User: What is the target, and where does the binder sit on it?

Advisor: It is a phage late control D family protein from an unclassified Wolbachia, possibly just one domain. The site is an exposed strand edge and its neighboring loops. Every structure and binding effect here is computed, not measured.

User: The target sequence is: MFIPKGAAKSATGKALGTTTIRPQDTINWKVHFTVRDKYNSVIAKWHSYEKGEPISETVGSGEPSYPIQTIYPNAESALSAANAKFKQLQRNNETLEMTIPGNPELFAEAKLNLVGFNQDIDGEWVIDRAEHTLNSAGYLTTLSASLSKY

The starting design, a 78-residue minibinder, is: MTDEEADKILKQFEEQILKNHGLRIKLDLAKLHKFELRVRDKGGKPQVIILERLSENEIYIRFTPETALRAERERAAQ

The predicted pose of the binder on its target:
């Protein structure tokens, strides 16, 4: 039987909507790496009619660089696309899937504070999706989350 | 788990949904079939709450951003 809402969380004194989880609190967990092309920069090109050849805009610094194949109509569009792609590539580093004993305080956009897993996993995560299953075997919560870092 | 235990947990979800999404609902274990609640939180992203009885003995509750659900359903339709 799982405990009532908020009983264990309130004892920690943490901010509203943050749940602290240690490995022993979980039934199982898995951190999934998107196969990470470690791009340190993104390059987008735009067509300058005045120069007659594409001009590159770069977001980030260093190699390897991700080349966007689209050629944009102006520098602003190229830079905007490069920034968006750079953010996308940075977000594909880690996702978490976790099954724990049922906890009704876990829902989308709630935060997790992972403690005691390892250096690469510990820290703050934001729940992307939370699924709760209640049946004769008990109550389980399965969630997916993304690293909050900031 | 017993029906009493399940009802207790459902009441916790009623309270959480009211607190976090401003939506007053009543979940009746005996009458629950399937419904989707589309909520627009103050200052938050649009959310979808799916509540479904999967079988006589199994209840499923999912909280997900609307955009994530839409993307998932678009992939499944292909």
């Amino acid at each position: 039987m799982f405990i009532p809402k908020g009983a264990a969380k309130s004892a920690t004194g943490k901010a509203l909507g943050t749940t602290t989880i240690r490995p022993q609190d979980t039934i199982n967990w898995k951190v999934h790496f998107t196969v990470r092309d470690k791009y340190n920069s993104v390059i987008a090109k735009w067509h300058s009619y005045e120069k007659g050849e594409p001009i590159s805009e770069t977001v980030g610094s260093g190699e390897p660089s991700y080349p966007i194949q689209t050629i944009y109509p102006n520098a602003e569009s190229a830079l905007s696309a490069a920034n968006a792609k750079f953010k996308q590539l940075q977000r594909n580093n880690e996702t978490l899937e976790m099954t724990i004993p049922g906890n009704p305080e876990l829902f989308a956009e709630a935060k997790l504070n992972l403690v005691g897993f390892n250096q690469d996993i510990d820290g703050e995560w934001v729940i992307d999706r939370a699924e709760h299953t209640l049946n004769s075997a008990g109550y389980l919560t399965t969630l997916s989350a993304s690293l909050s870092k900031y | 788990m017993t029906d009493e235990e399940a009802d207790k947990i459902l009441k916790q979800f009623e309270e959480q949904i009211l607190k976090n999404h401003g939506l007053r609902i009543k979940l009746d274990l005996a009458k629950l079939h399937k419904f989707e609640l589309r909520v627009r939180d103050k200052g938050g992203k649009p959310q979808v709450i799916i509540l479904e009885r999967l079988s006589e003995n199994e209840i499923y509750i999912r909280f997900t951003p609307e955009t994530a659900l839409r993307a998932e359903r678009e992939r499944a339709a292909q």

How do they meet?

Advisor: The binder's third strand pairs with the target's strand through backbone hydrogen bonds to Ala130, His132 and Leu134. Its first helix lies against target Pro104, Phe107 and Tyr139, and its Met1 sits by target Leu134 and Tyr139. This design is the first parent, the best so far against which edits are compared.

User: What happens in the first round, with binder isoleucine 59 to methionine?

Advisor: Predicted binding is weaker. Ile59 pairs its backbone with target Leu134, whereas the variant has no reliable docked structure. Branched isoleucine may hold the strand in shape better than flexible methionine.

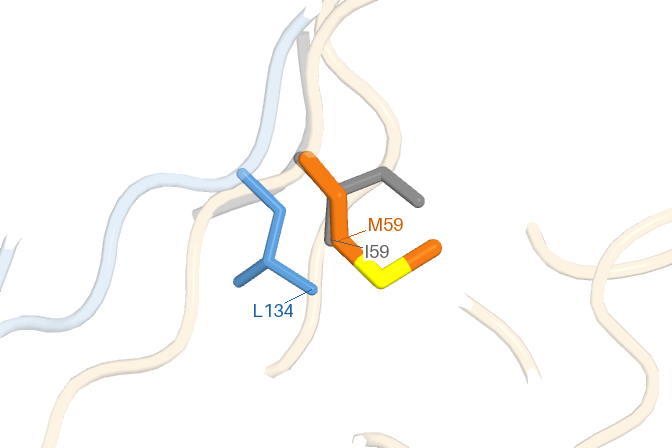
Isoleucine 59 to methionine near target Leu134, with the old side chain gray, the new one orange and target residues blue. In every panel, a dashed line is a polar contact in that particular model; the description keeps to bonds found in a majority of the models.

User: And histidine 21 to tyrosine?

Advisor: Computed binding goes up sharply, making this the parent. His21, in the first helix, has no consistent target contact, while Tyr21 grazes target Phe107 and Ala108. Binder Gln16 shifts from target Phe107 to Glu105, and binder Lys45 gains a salt bridge to target Glu109. The larger ring may help settle the helix.

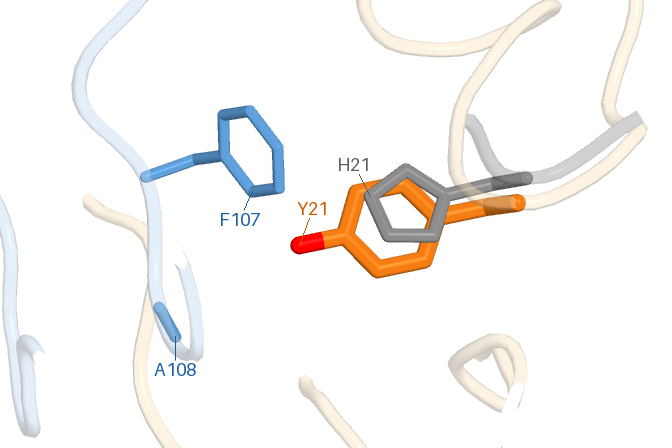
Histidine 21 to tyrosine, with target Phe107 and Ala108.

User: How about methionine 1 to phenylalanine?

Advisor: The variant is a much poorer predicted binder. Met1 nestles against target Leu134, Gly138 and Tyr139, with backbone hydrogen bonds to Asn135 and Ser136. Phe1 touches only Leu134 and Asn135 and loses those bonds, suggesting a rigid ring fits badly.

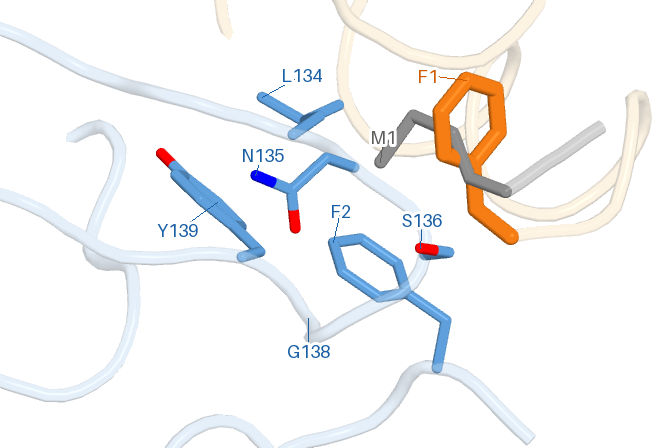
Methionine 1 to phenylalanine, with target Leu134, Asn135, Ser136, Gly138 and Tyr139.

User: What does phenylalanine 63 to leucine do?

Advisor: Predicted binding is far weaker. Phe63, on the pairing strand, rests against target Phe107, Ala108 and His132. Leu63 keeps Phe107 and the backbone bond to Ala130, which it also leans on, but loses Ala108 and His132. It probably lacks the reach.

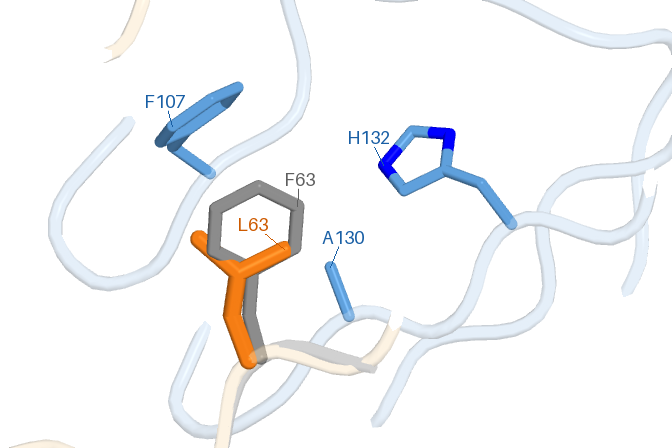
Phenylalanine 63 to leucine, the old binder overlaid on the new pose, with target Phe107, Ala130 and His132.

User: And glutamate 58 to aspartate with isoleucine 59 to threonine?

Advisor: Computed binding drops steeply. The parent's Glu58 lies against target Thr133 and Asn135, next to the pairing at Ile59. The variant cannot be placed with confidence, and either the shorter acid or the polar threonine could be responsible.

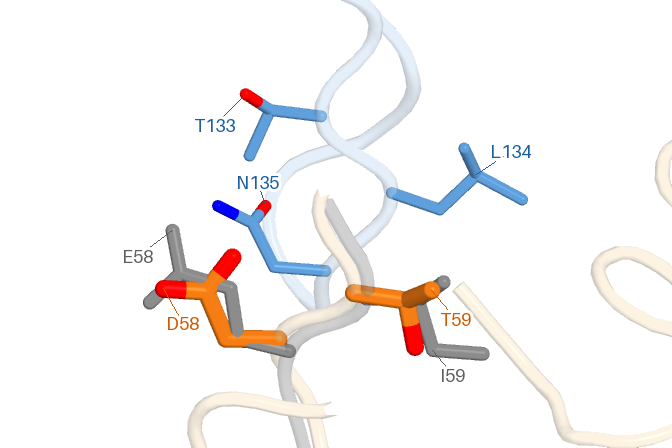
Glutamate 58 to aspartate and isoleucine 59 to threonine, overlaid on the earlier pose, with target Thr133, Leu134 and Asn135.

User: What about methionine 1 to isoleucine?

Advisor: It is predicted to bind more weakly. Ile1 preserves the backbone bonds and the packing on target Leu134 and Gly138, but misses Tyr139. Phenylalanine misses it too, so methionine's long, flexible chain seems to matter.

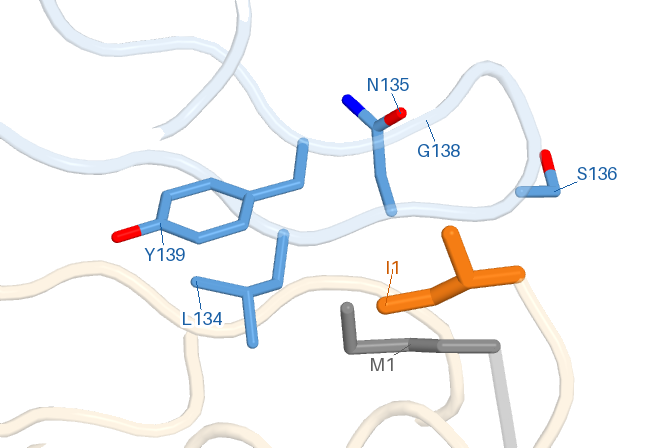
Methionine 1 to isoleucine, with target Leu134, Gly138 and Tyr139.

User: Next is isoleucine 59 to lysine with threonine 64 to glutamate.

Advisor: Predicted binding is much weaker, with no dependable pose. The parent's Thr64 only skims target Ala108, Asp128 and Arg129. Both edits put charge on the pairing strand. Neither is isolated, though every replacement of Ile59 so far leaves the docking uncertain.

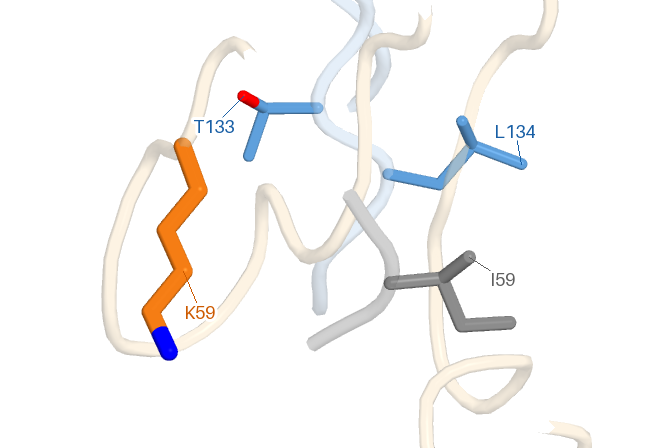
Isoleucine 59 to lysine, overlaid on the earlier pose, with target Thr133 and Leu134.

User: How does tyrosine 60 to arginine fare?

Advisor: It is a better predicted binder and becomes the parent. Tyr60 packs against and hydrogen-bonds to target Glu131. Arg60 keeps only the packing, but its positive charge plausibly suits that acid. Binder Thr64 now rests on target Arg129, and binder Arg62's like-charge clash with Arg129 eases, although the Lys45 salt bridge goes.

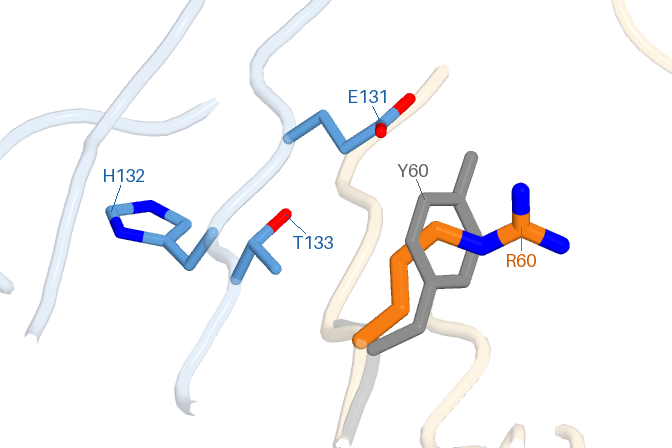
Tyrosine 60 to arginine, the old binder overlaid on the new pose, with target Glu131, His132 and Thr133.

User: And lysine 19 to methionine?

Advisor: Computed binding is essentially unchanged, so the parent stays. Lys19, on the helix, just brushes target Gly13 and Lys14, and Met19 makes no lasting contact. The position seems peripheral.

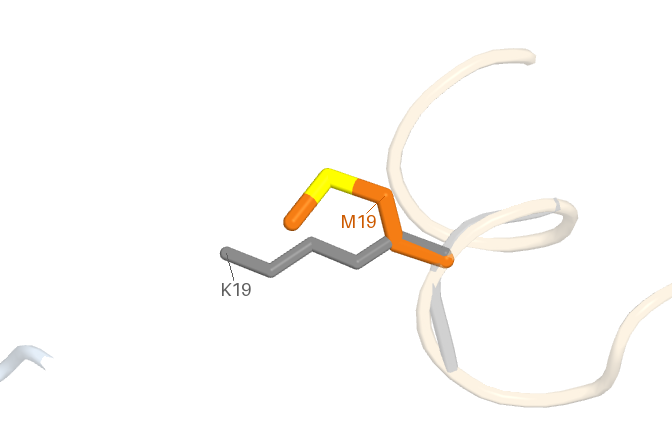
Lysine 19 to methionine, the old binder overlaid on the new pose, with no target residue near enough to draw.

User: What comes of isoleucine 61 to glycine?

Advisor: The variant is predicted to bind far more weakly. The backbone bond to target His132 survives, but binder Phe63 loses target Ala108 and the helix contacts on target Phe107 rearrange. Glycine probably loosens the strand and leaves a cavity.

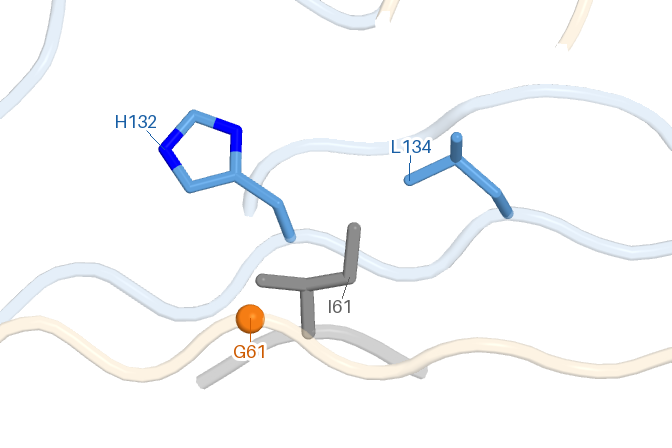
Isoleucine 61 to glycine, with target His132 and Leu134.

User: And methionine 1 to glutamine with tyrosine 21 to valine?

Advisor: Computed binding falls a long way, and no trustworthy pose emerges. Polar glutamine may suit target Leu134 and Tyr139 poorly, and valine may be too short to reach target Phe107, but their effects cannot be separated.

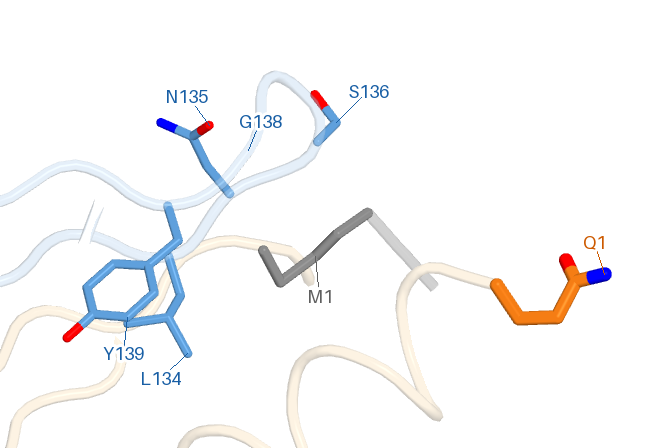
Methionine 1 to glutamine, overlaid on the earlier pose, with target Leu134, Gly138 and Tyr139.

User: What about tyrosine 21 to histidine with isoleucine 61 to threonine?

Advisor: This is a far poorer predicted binder. His21 gives up the light touch on target Phe107 and Ala108. Thr61 keeps the backbone bond to target His132, but binder Phe13 loses target Tyr139. Undoing the earlier gain at 21 probably costs something, leaving threonine's share unclear.

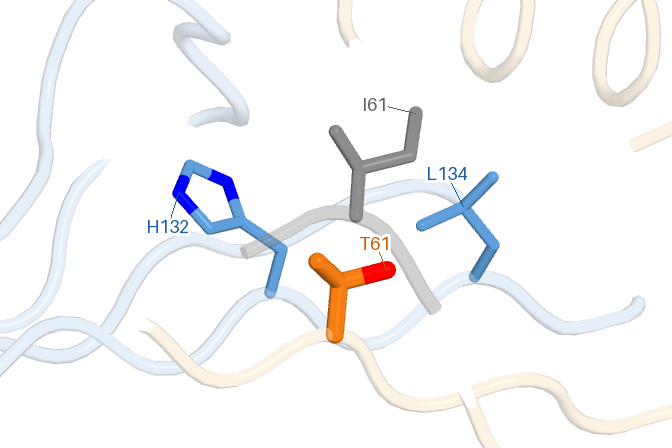
Isoleucine 61 to threonine, with target His132 and Leu134.

User: And lysine 19 to leucine with phenylalanine 63 to methionine?

Advisor: Predicted binding holds about level, and the parent is kept. Leu19 only grazes target Ser10. Met63 loses target Ala108 but packs on Phe107, Ala130 and His132. Leucine at 63 misses His132, so reaching that residue may matter more than having a ring.

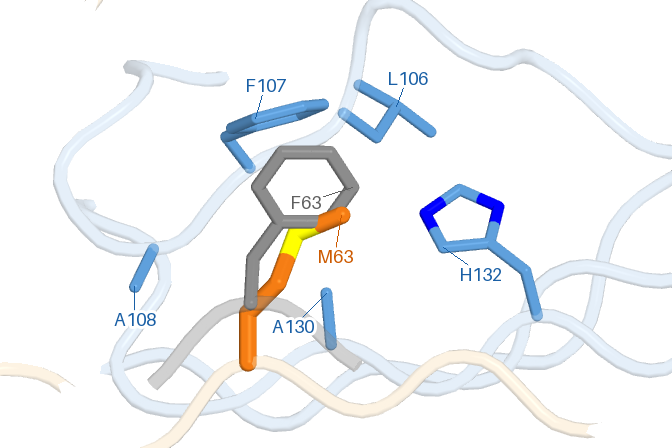
Phenylalanine 63 to methionine, with target Phe107, Ala108, Ala130 and His132.

User: Now glutamine 12 to histidine with glutamate 58 to arginine?

Advisor: Computed binding goes down heavily. His12 still lies against target Pro104, and Arg58 against target Thr133 and Asn135, while binder Gln16 loses target Glu105. These contacts explain neither so large a drop nor which edit causes it.

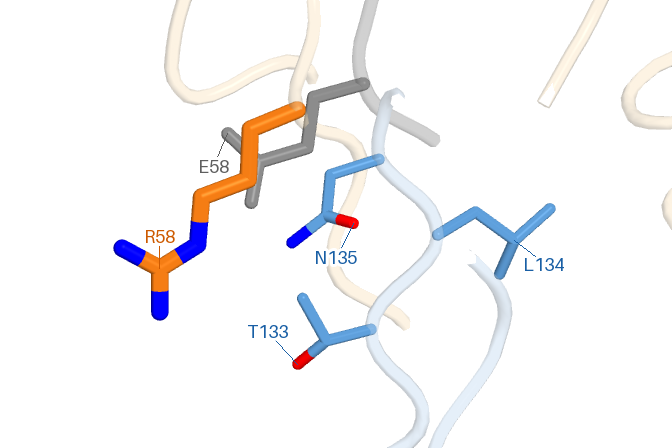
Glutamate 58 to arginine, with target Thr133, Leu134 and Asn135.

User: What does tyrosine 21 to leucine do alone?

Advisor: It is predicted to bind much more weakly. Leu21, like histidine, makes no stable target contact. Tyrosine's reach toward target Phe107 and Ala108 appears important, though such light contact does not fully explain the effect.

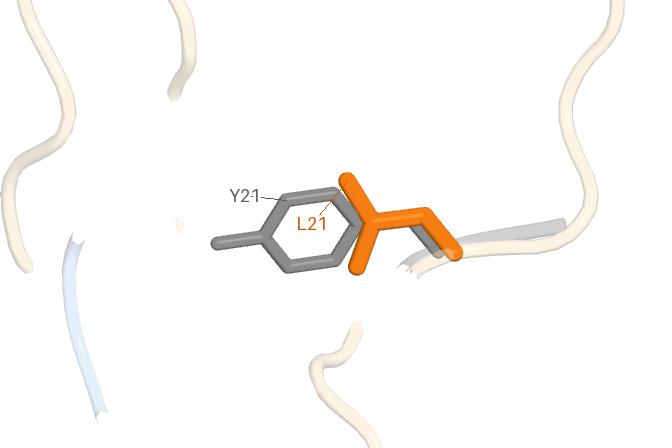
Tyrosine 21 to leucine, the old binder overlaid on the new pose, with no target residue near enough to draw.

User: And phenylalanine 13 to histidine with aspartate 41 to asparagine?

Advisor: Predicted binding is stronger, and both edits are kept. In the helix, His13 still packs on target Pro104 and His132, and now hydrogen-bonds to Tyr139. In a loop, Asn41 replaces Asp41's like-charge encounter with target Glu109 with a hydrogen bond, and touches target Leu16. Binder Asn20 and Lys42 gain backbone bonds to target Ala11 and Lys9, respectively. Either edit, or both, could drive the gain.

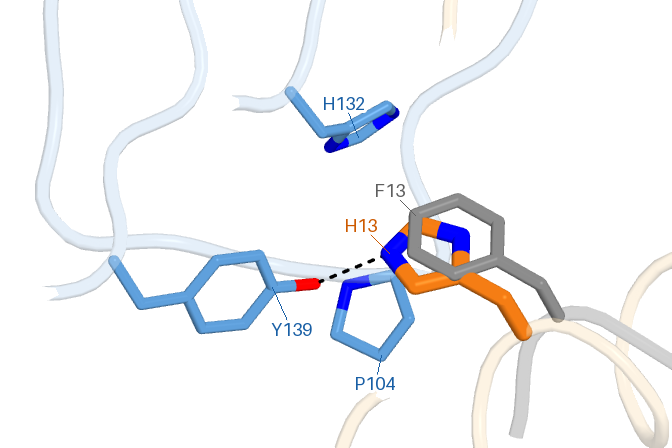
Phenylalanine 13 to histidine, with target Pro104, His132 and Tyr139.

User: Which design is best overall?

Advisor: This last one, carrying His13, Tyr21, Asn41 and Arg60. It is predicted to bind far more tightly than the start, with a confidently modelled interface.

Its sequence is: MTDEEADKILKQHEEQILKNYGLRIKLDLAKLHKFELRVRNKGGKPQVIILERLSENEIRIRFTPETALRAERERAAQ

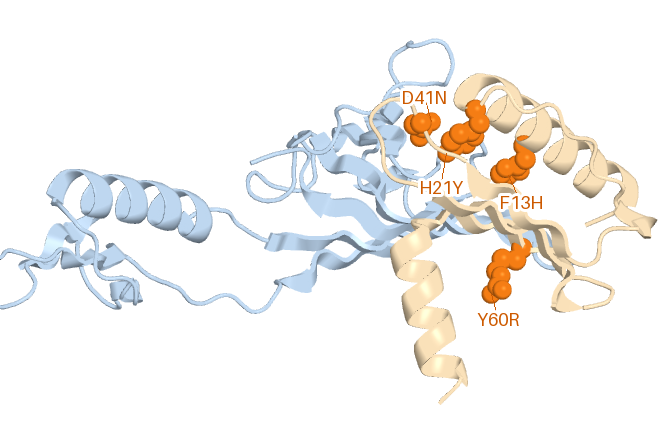
The final complex, target pale blue and binder pale orange, with side chains that differ from the start as orange spheres.

User: So what does this target want from a binder?

Advisor: The predictions favor a strand paired with target Ala130, His132 and Leu134, with isoleucine at binder positions 59 and 61 and arginine at 60 beside target Glu131. Position 63 needs a hydrophobic side chain reaching target Phe107 and His132, such as phenylalanine or probably methionine. They also favor methionine at 1 against target Leu134 and Tyr139, and tyrosine at 21 by target Phe107. As a pair, histidine at 13 and asparagine at 41 supply hydrogen bonds to target Tyr139 and Glu109. Position 19 looks tolerant.

They argue against replacing Ile59, glycine at 61, leucine at 63, smaller side chains at 21, and ringed or branched ones at 1. More tentatively, they favor keeping Glu58 and avoiding an acid beside target Glu109.